Target, a bacterial YlxR family protein: MERTCLVTKTKAHPSALLRFTVQNGQLVFDETFKASGRGGYVLKDKVALEKLPKLAGKIAYFLKKKKVEVSLDELEKVKAQALIN

Starting binder, a 118-residue nanobody (VHH): EVQLVESGGGLVQPGGSLRLSCTASGMVRNVLIIGWYRQAPGNQRELAATINLYGILTYADSVKGRFTISRDKNTVYLQMNSLKPEDTAVYYCHLVLQKTPNRIVYYWGQGTQVTVSS

This is the structural model for those sequences.
Amino acid sequence: MERTCLVTKTKAHPSALLRFTVQNGQLVFDETFKASGRGGYVLKDKVALEKLPKLAGKIAYFLKKKKVEVSLDELEKVKAQALIN
Amino acid sequence: EVQLVESGGGLVQPGGSLRLSCTASGMVRNVLIIGWYRQAPGNQRELAATINLYGILTYADSVKGRFTISRDKNTVYLQMNSLKPEDTAVYYCHLVLQKTPNRIVYYWGQGTQVTVSS
């Protein structure tokens, strides 16, 4: 089943996507795709991933959250890992 | 913690004017961006007007010359003149803070409806 990338608006299989959710007001990477609630999806693509910090507010409203906190260090770690694989 | 309180929306005839306000209260510090986005039915939420930390203003092309954003401390205003039916949308206050060197926090208001109709 395909999902739409929040950044590029392209559809892709879940294997090509990262899933994010908001837990306790924080943007969290859902590595296993098992976290409850609505998920936002972003392509494992260098261009898409470099835009992600700027679009965290957009992710928040897609996930129907009025507040989202983002850890820059954690986001960079996720981006680096995603591009290796 | 921060709260955003929006006001000023409503129903207005084409060519009319409205002034939106949004007050950010609580632990407001290190503002990176403050301003307004809007979302019409069936569309994505899009920038209308923002002010960054350097005081630089950004407007959507569709509102340039008609909308004016301004800021007084933790209150941001959107003066909307020459309103068109295409401006009908929910207008959302948006705030981005640098909470710490490693953490950024993004806030959205509840939204205020602007309806431009005969």

The site centers on the target's strand from K67 to S71, with loop residues K65 and K66 before it and helical residues P53, A56, G57, A60, Y61, L72 and D73 alongside. In the starting model, the binder's CDR3 runs along this strand, with backbone hydrogen bonds from binder N102, I104, Y106 and W108 to target L72, V70, V68 and K66, respectively. Numbering is sequential along each chain, so it differs from standard antibody schemes.

All structures and effects on binding here come from computed models, and none has been measured. Each mutant is built on the running best, initially the starting design, and compared with it.

The first mutant combines N102T and Y106D, and predicted binding is greatly reduced. Binder N102 had hydrogen-bonded to target S71, L72 and D73, while the Y106 ring lay against target A56, G57 and V70. The mutant has no reliable docked model. Putting a carboxylate on that nonpolar patch is plausibly costly, but the two mutations can't be separated.

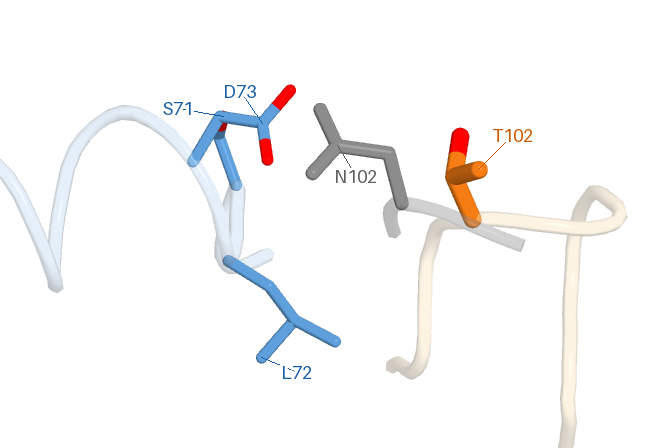
N102T near target S71, L72 and D73, overlaid on the earlier pose, with the old side chain gray, the new one orange and target residues blue. Throughout, dashed lines are the polar contacts of just the one model drawn; some don't hold up in repeat predictions, and the text doesn't count them.

V105H with Y107E scores far below the starting design. Binder V105 had rested against target K67 and E69, and Y107 against K67. Glutamate might seem a natural partner for that lysine, yet no dependable placement emerges. Valine and tyrosine both favor strand geometry and can cover the aliphatic part of a lysine, so the swap may give up both advantages.

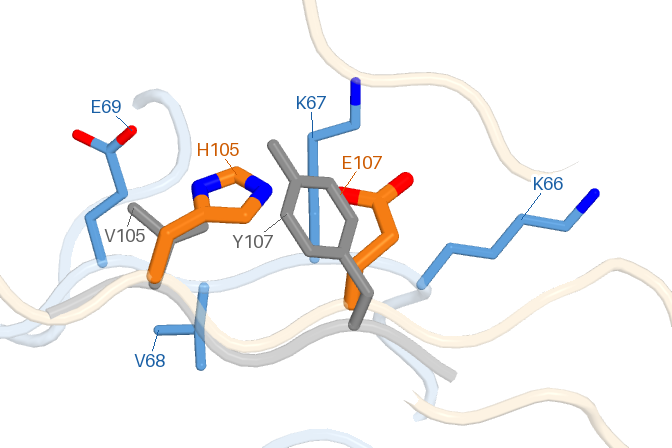
V105H and Y107E beside target K66, K67, V68 and E69.

With K99Y, V105M and Y106V, the modelled interface deteriorates sharply. Tyrosine can't keep the salt bridge from binder K99 to target E69, methionine replaces the compact valine over K67 and E69, and valine lacks the reach of Y106 toward target P53. The binder's position becomes uncertain, so the blame can't be assigned.

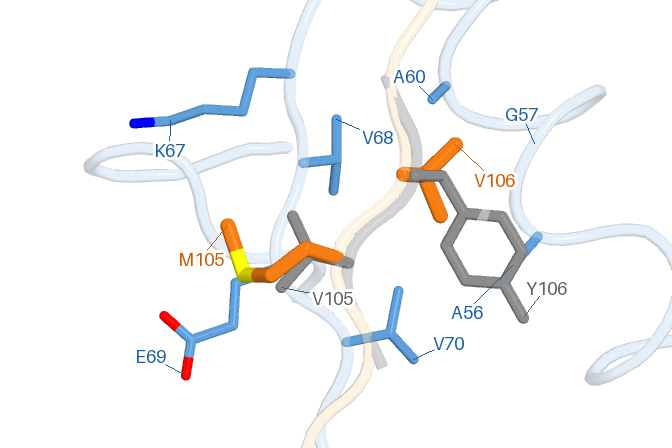
Y106V and V105M with target A56, G57, A60 and K67 through V70.

The pair V105T and Y107F is computed to be unfavorable. T105 still touches target K67 and E69, and F107 still lies against K67. Elsewhere, though, binder K99 loses its salt bridge to E69 and binder R103 its hydrogen bond to target Q26. Even close analogues here apparently can shift the neighboring side chains.

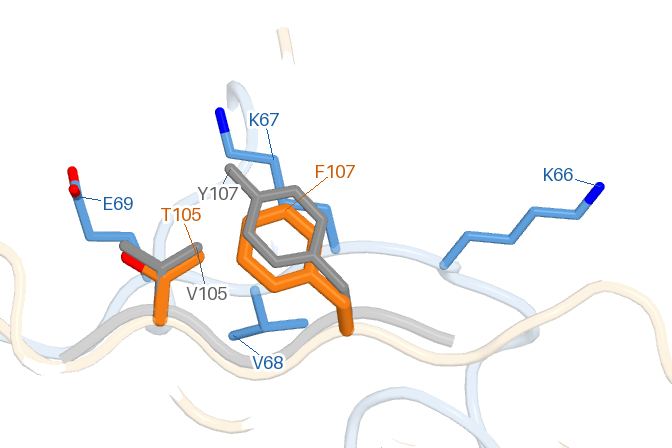
V105T and Y107F next to target K66 through E69.

N102T together with R103P is predicted to diminish binding severely. Binder R103 had formed a salt bridge with target E69 and a hydrogen bond with Q26. Proline offers neither, and it constrains the backbone between two residues that pair with the target. That makes it the likelier culprit, though there is no trustworthy pose to check.

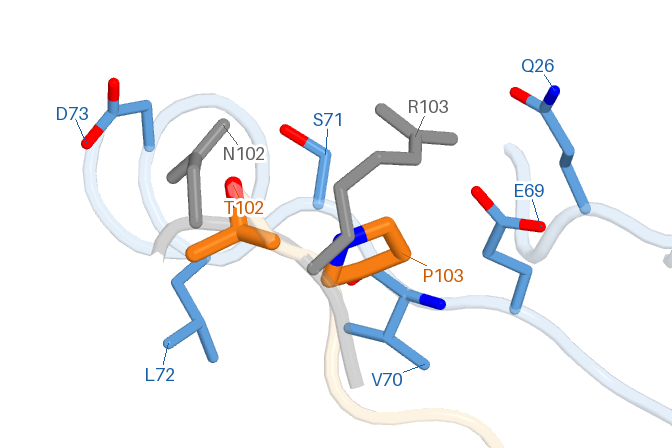
N102T and R103P overlaid on the earlier pose, near target Q26 and E69 through D73.

For I104G, Y106W and Y107V, predicted binding is much reduced, and the complex can't be modelled with confidence. Binder I104 had paired with the backbone of target V70 and leaned on L72. Glycine removes that side chain and may loosen the strand, while tryptophan adds bulk by target A56 and G57, and valine offers K67 less surface.

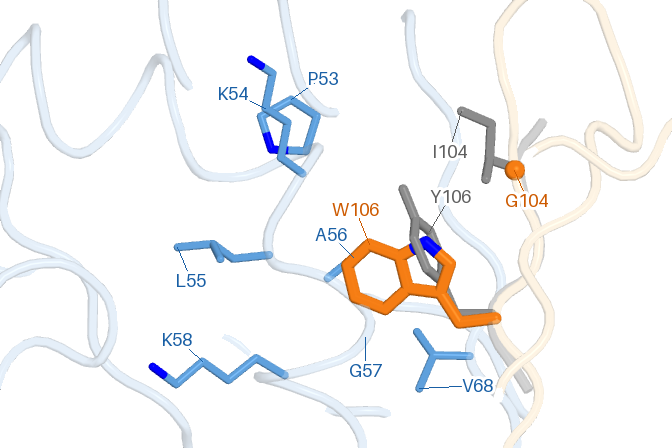
Y106W and I104G overlaid on the earlier pose, with target P53 through K58 and V68.

A mutant carrying P101D, V105T and Y107N also scores far below the running best. Binder P101 only grazed target L72, but may have helped shape the CDR3 turn. The other two mutations put more polar side chains against target K67. No convincing pose remains to distinguish these explanations.

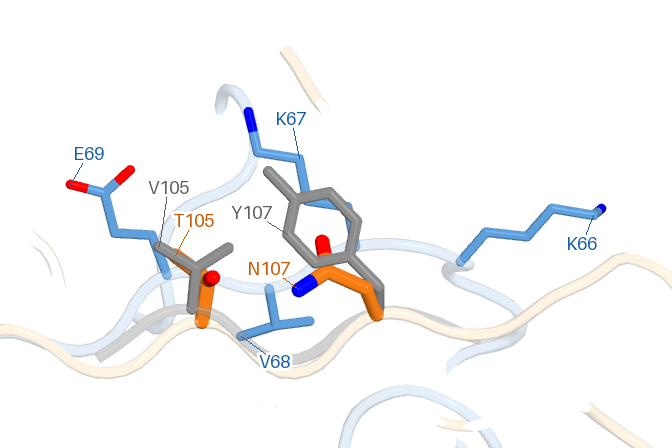
V105T and Y107N overlaid on the earlier pose, beside target K66 through E69.

Next come R103K and Y106A, and predicted binding is improved. K103 keeps the salt bridge to target E69 but drops the hydrogen bond to Q26. A106 keeps the backbone bond to V68 and the contact with A56, giving up tyrosine's contacts with P53, G57 and V70. Binder K99 also ends up near the like charge of target K67.

So the contacts alone don't explain the gain. One possibility is that a small residue lets CDR3 settle more comfortably against the target's helix, although the lysine may contribute too. Both mutations are carried forward in the new running best.

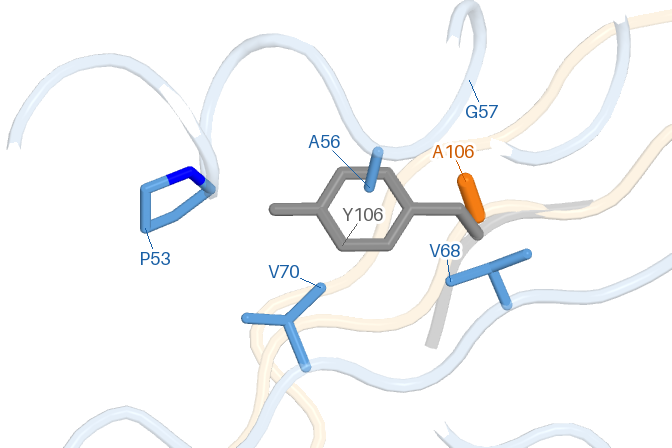
Y106A among target P53, A56, G57, V68 and V70.

Adding I104N, V105I and Y107N is computed to be highly unfavorable, leaving no well-defined complex. Isoleucine is a modest change from the valine over target K67 and E69. The asparagines are more suspect, since they favor strands less than the residues they replace, and position 104 pairs directly with target V70.

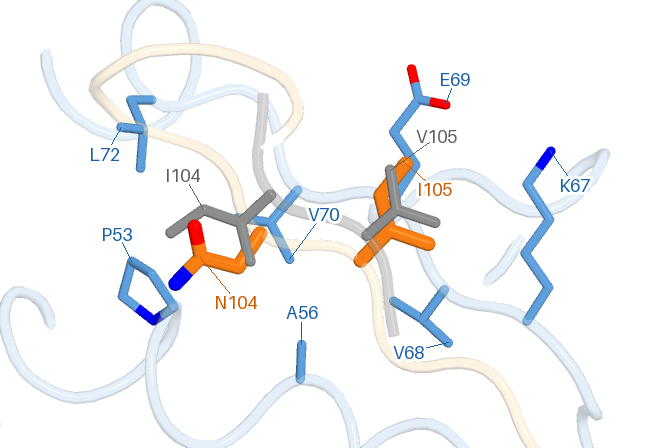
I104N and V105I overlaid on the earlier pose, with target P53, A56, K67 through V70 and L72.

I104L, V105K and Y107D together are predicted to diminish binding greatly. On paper, binder K105 could pair with target E69 and D107 with K67, but the model finds no reliable docking. K105 would also sit beside target K67, and all three mutations trade away good strand formers, which may outweigh any charge matching.

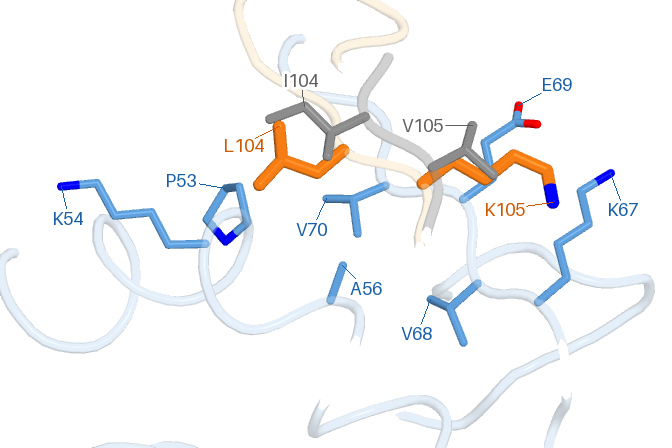
I104L and V105K overlaid on the earlier pose, near target P53, K54, A56 and K67 through V70.

The combination I33E, L53E and N102T scores above the running best. Binder positions 33 in CDR1 and 53 in CDR2 have no persistent contact with the target before or after. T102 keeps the backbone bond to target L72 and the contact with D73 that asparagine makes in this background. The glutamates might act through the binder's own conformation or through distant attraction to a lysine-rich target, but the contacts don't settle it. All three mutations stay.

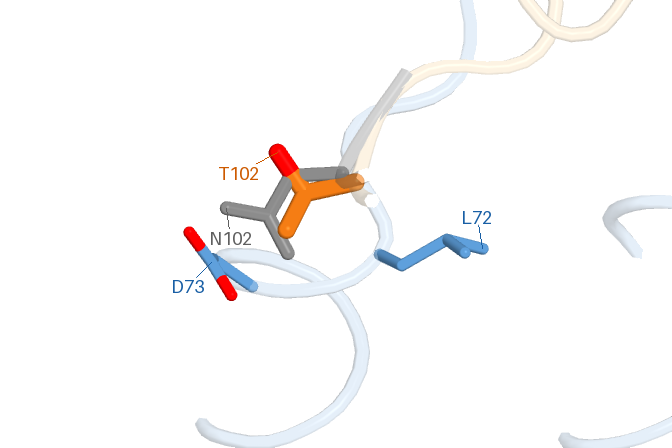
N102T beside target L72 and D73.

H94Q with the reversion T102N leads to reduced predicted binding. Binder H94, at the base of CDR3, sits against target G57 in the running best, whereas Q94 only brushes G57 and K58. N102 regains hydrogen bonds to target S71 and the backbone of L72 and D73, yet the pair still loses. Histidine's flat ring may be the better cover for a helix surface left open by glycine.

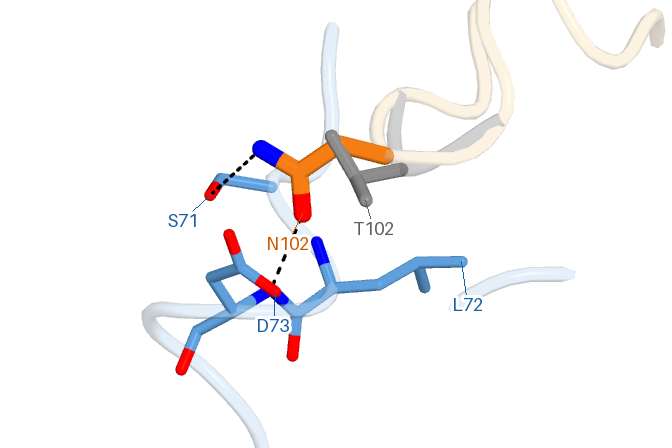
T102N with target S71, L72 and D73.

L97I plus Q98R is predicted to boost binding. Binder position 97 has no lasting target contact with either residue, and R98 just skims target L72, as Q98 did. With no new contact to point to, the effect may be indirect, perhaps a β-branched isoleucine steadying the CDR3 conformation. The pair joins the running best.

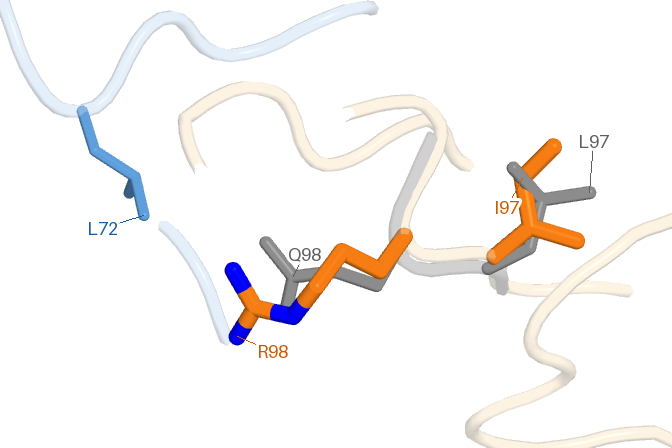
Q98R and L97I near target L72.

When V105N is combined with A106Y, the modelled interface deteriorates badly. The restored tyrosine recovers its hydrogen bond to the backbone of target P53 and its contacts with G57 and V70. N105 keeps contact with target E69 but loses K67. That loss, crowding by the ring, or both could be responsible.

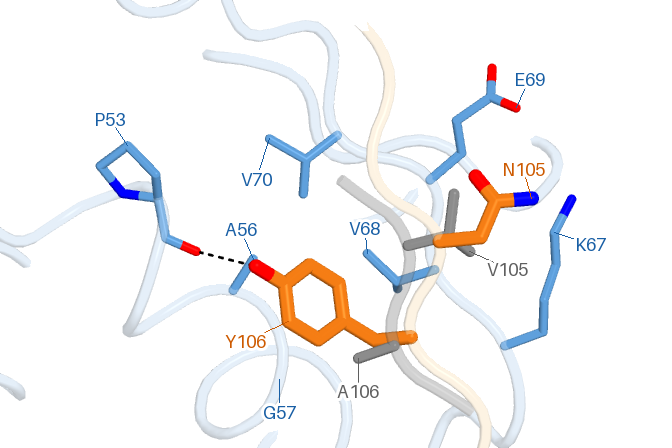
A106Y and V105N with target P53, A56, G57 and K67 through V70.

I104F and V105H give a mutant that scores far below the running best and has no credible pose. Both put rings in place of β-branched side chains, one where the binder pairs with target V70 and the other over K67 and E69. Disturbed strand pairing is a reasonable guess.

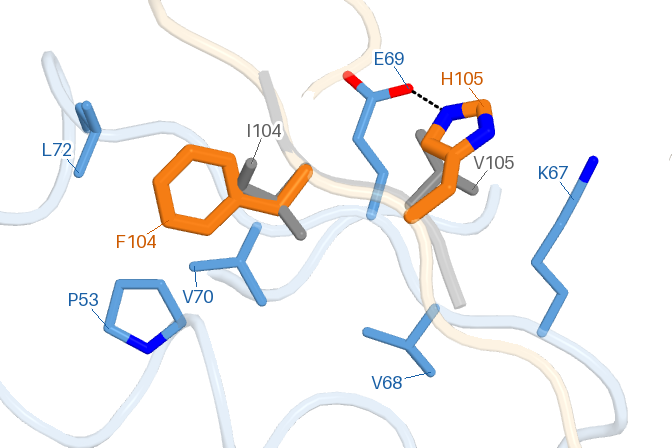
I104F and V105H near target P53, K67 through V70 and L72.

T102N with A106M is computed to be strongly unfavorable. N102 adds hydrogen bonds to target S71 and the D73 backbone, and M106 reaches target G57 as well as A56. Meanwhile, binder framework residue R45 loses its backbone hydrogen bond to target Y61. The longer side chain at 106 may nudge the binder off the helix, though the change at 102 could share the blame.

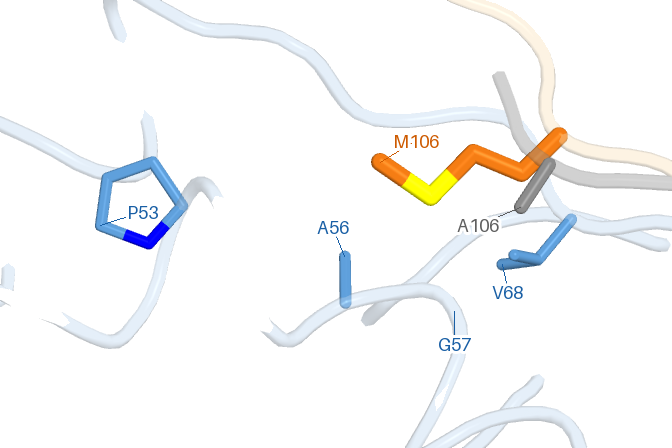
A106M among target P53, A56, G57 and V68.

Predicted binding is reduced by K99Y with T102Q. Binder Q102 preserves the backbone bond to target L72 and the contact with D73. Y99, however, makes no consistent target contact, so the salt bridge from K99 to target E69 is gone. That lost charge pair is the simplest explanation.

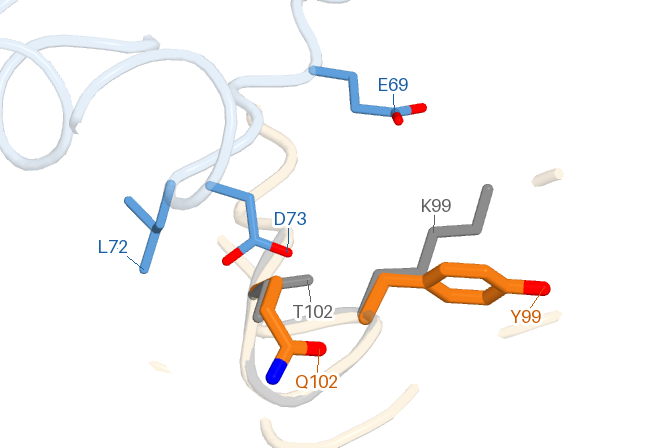
T102Q and K99Y with target E69, L72 and D73.

The I104V and Y107S mutant scores below the running best. V104 holds the backbone bond to target V70 and picks up a contact with L72. S107 makes only glancing contact with target K66 and K67, where tyrosine lay firmly against K67. Serine is probably too small to do that job.

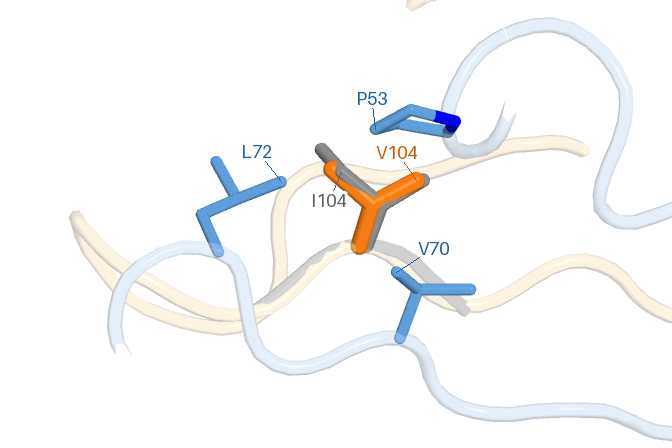
I104V near target P53, V70 and L72.

Pairing I104V with A106F is predicted to diminish binding by a large margin. V104 again pairs with target V70 and touches L72, while F106 spreads over A56, G57, V68 and V70. Binder Q44 gains a contact with target K9, but binder R45 loses its backbone bond to Y61, as in the methionine mutant. This suggests that bulk at 106 shifts the whole binder, although I104V is never tested alone.

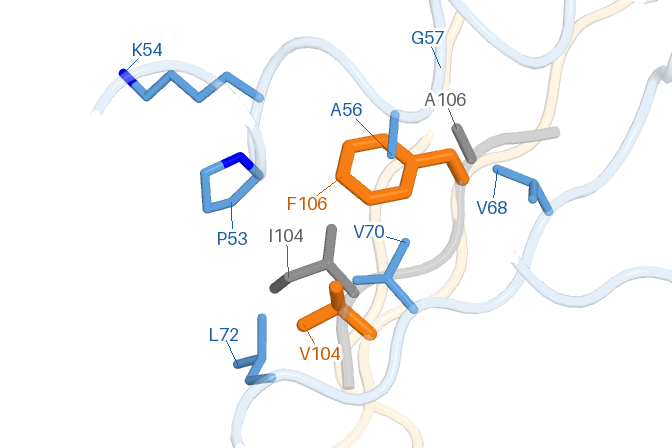
A106F and I104V with target P53, K54, A56, G57, V68, V70 and L72.

The best design overall comes from the L97I and Q98R step. It carries I33E, L53E, L97I, Q98R, N102T, R103K and Y106A, has a confidently modelled interface, and scores far above the start in predicted binding.

Final design: EVQLVESGGGLVQPGGSLRLSCTASGMVRNVLEIGWYRQAPGNQRELAATINEYGILTYADSVKGRFTISRDKNTVYLQMNSLKPEDTAVYYCHLVIRKTPTKIVAYWGQGTQVTVSS

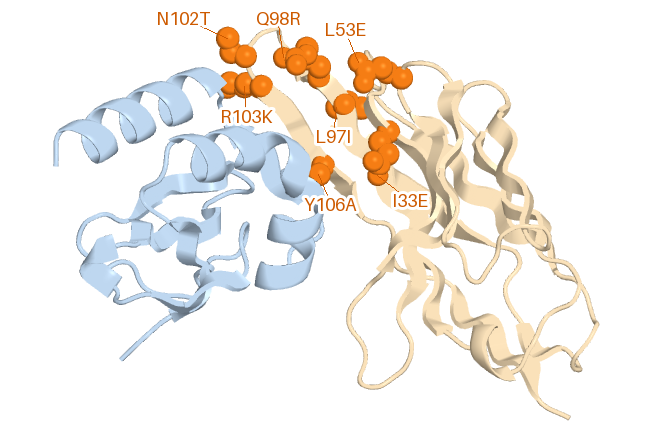
The final complex, with the target pale blue, the binder pale orange and the side chains that differ from the start as orange spheres.

For this target, the predictions favor a binder strand whose backbone at 102, 104, 106 and 108 pairs with target L72, V70, V68 and K66. Along it they favor threonine at 102, isoleucine at 104, valine at 105 over target K67 and E69, alanine at 106 against A56, and tyrosine at 107 along K67. Lysines at binder 99 and 103 supply positive charge for target E69. Binder H94 and W108 cover target G57, R45 and W108 meet Y61, and Q110 hydrogen-bonds to K66, though those framework residues are never varied.

The predictions disfavor losing the positive charges next to target E69, putting proline or glycine in the paired strand, replacing binder 104, 105 or 107 with polar or charged residues, and enlarging A106 to gain contacts. Since every mutant changes several positions, these preferences are inferred from combinations. The modelled interface seems to depend more on undisturbed strand pairing than on extra side-chain contacts.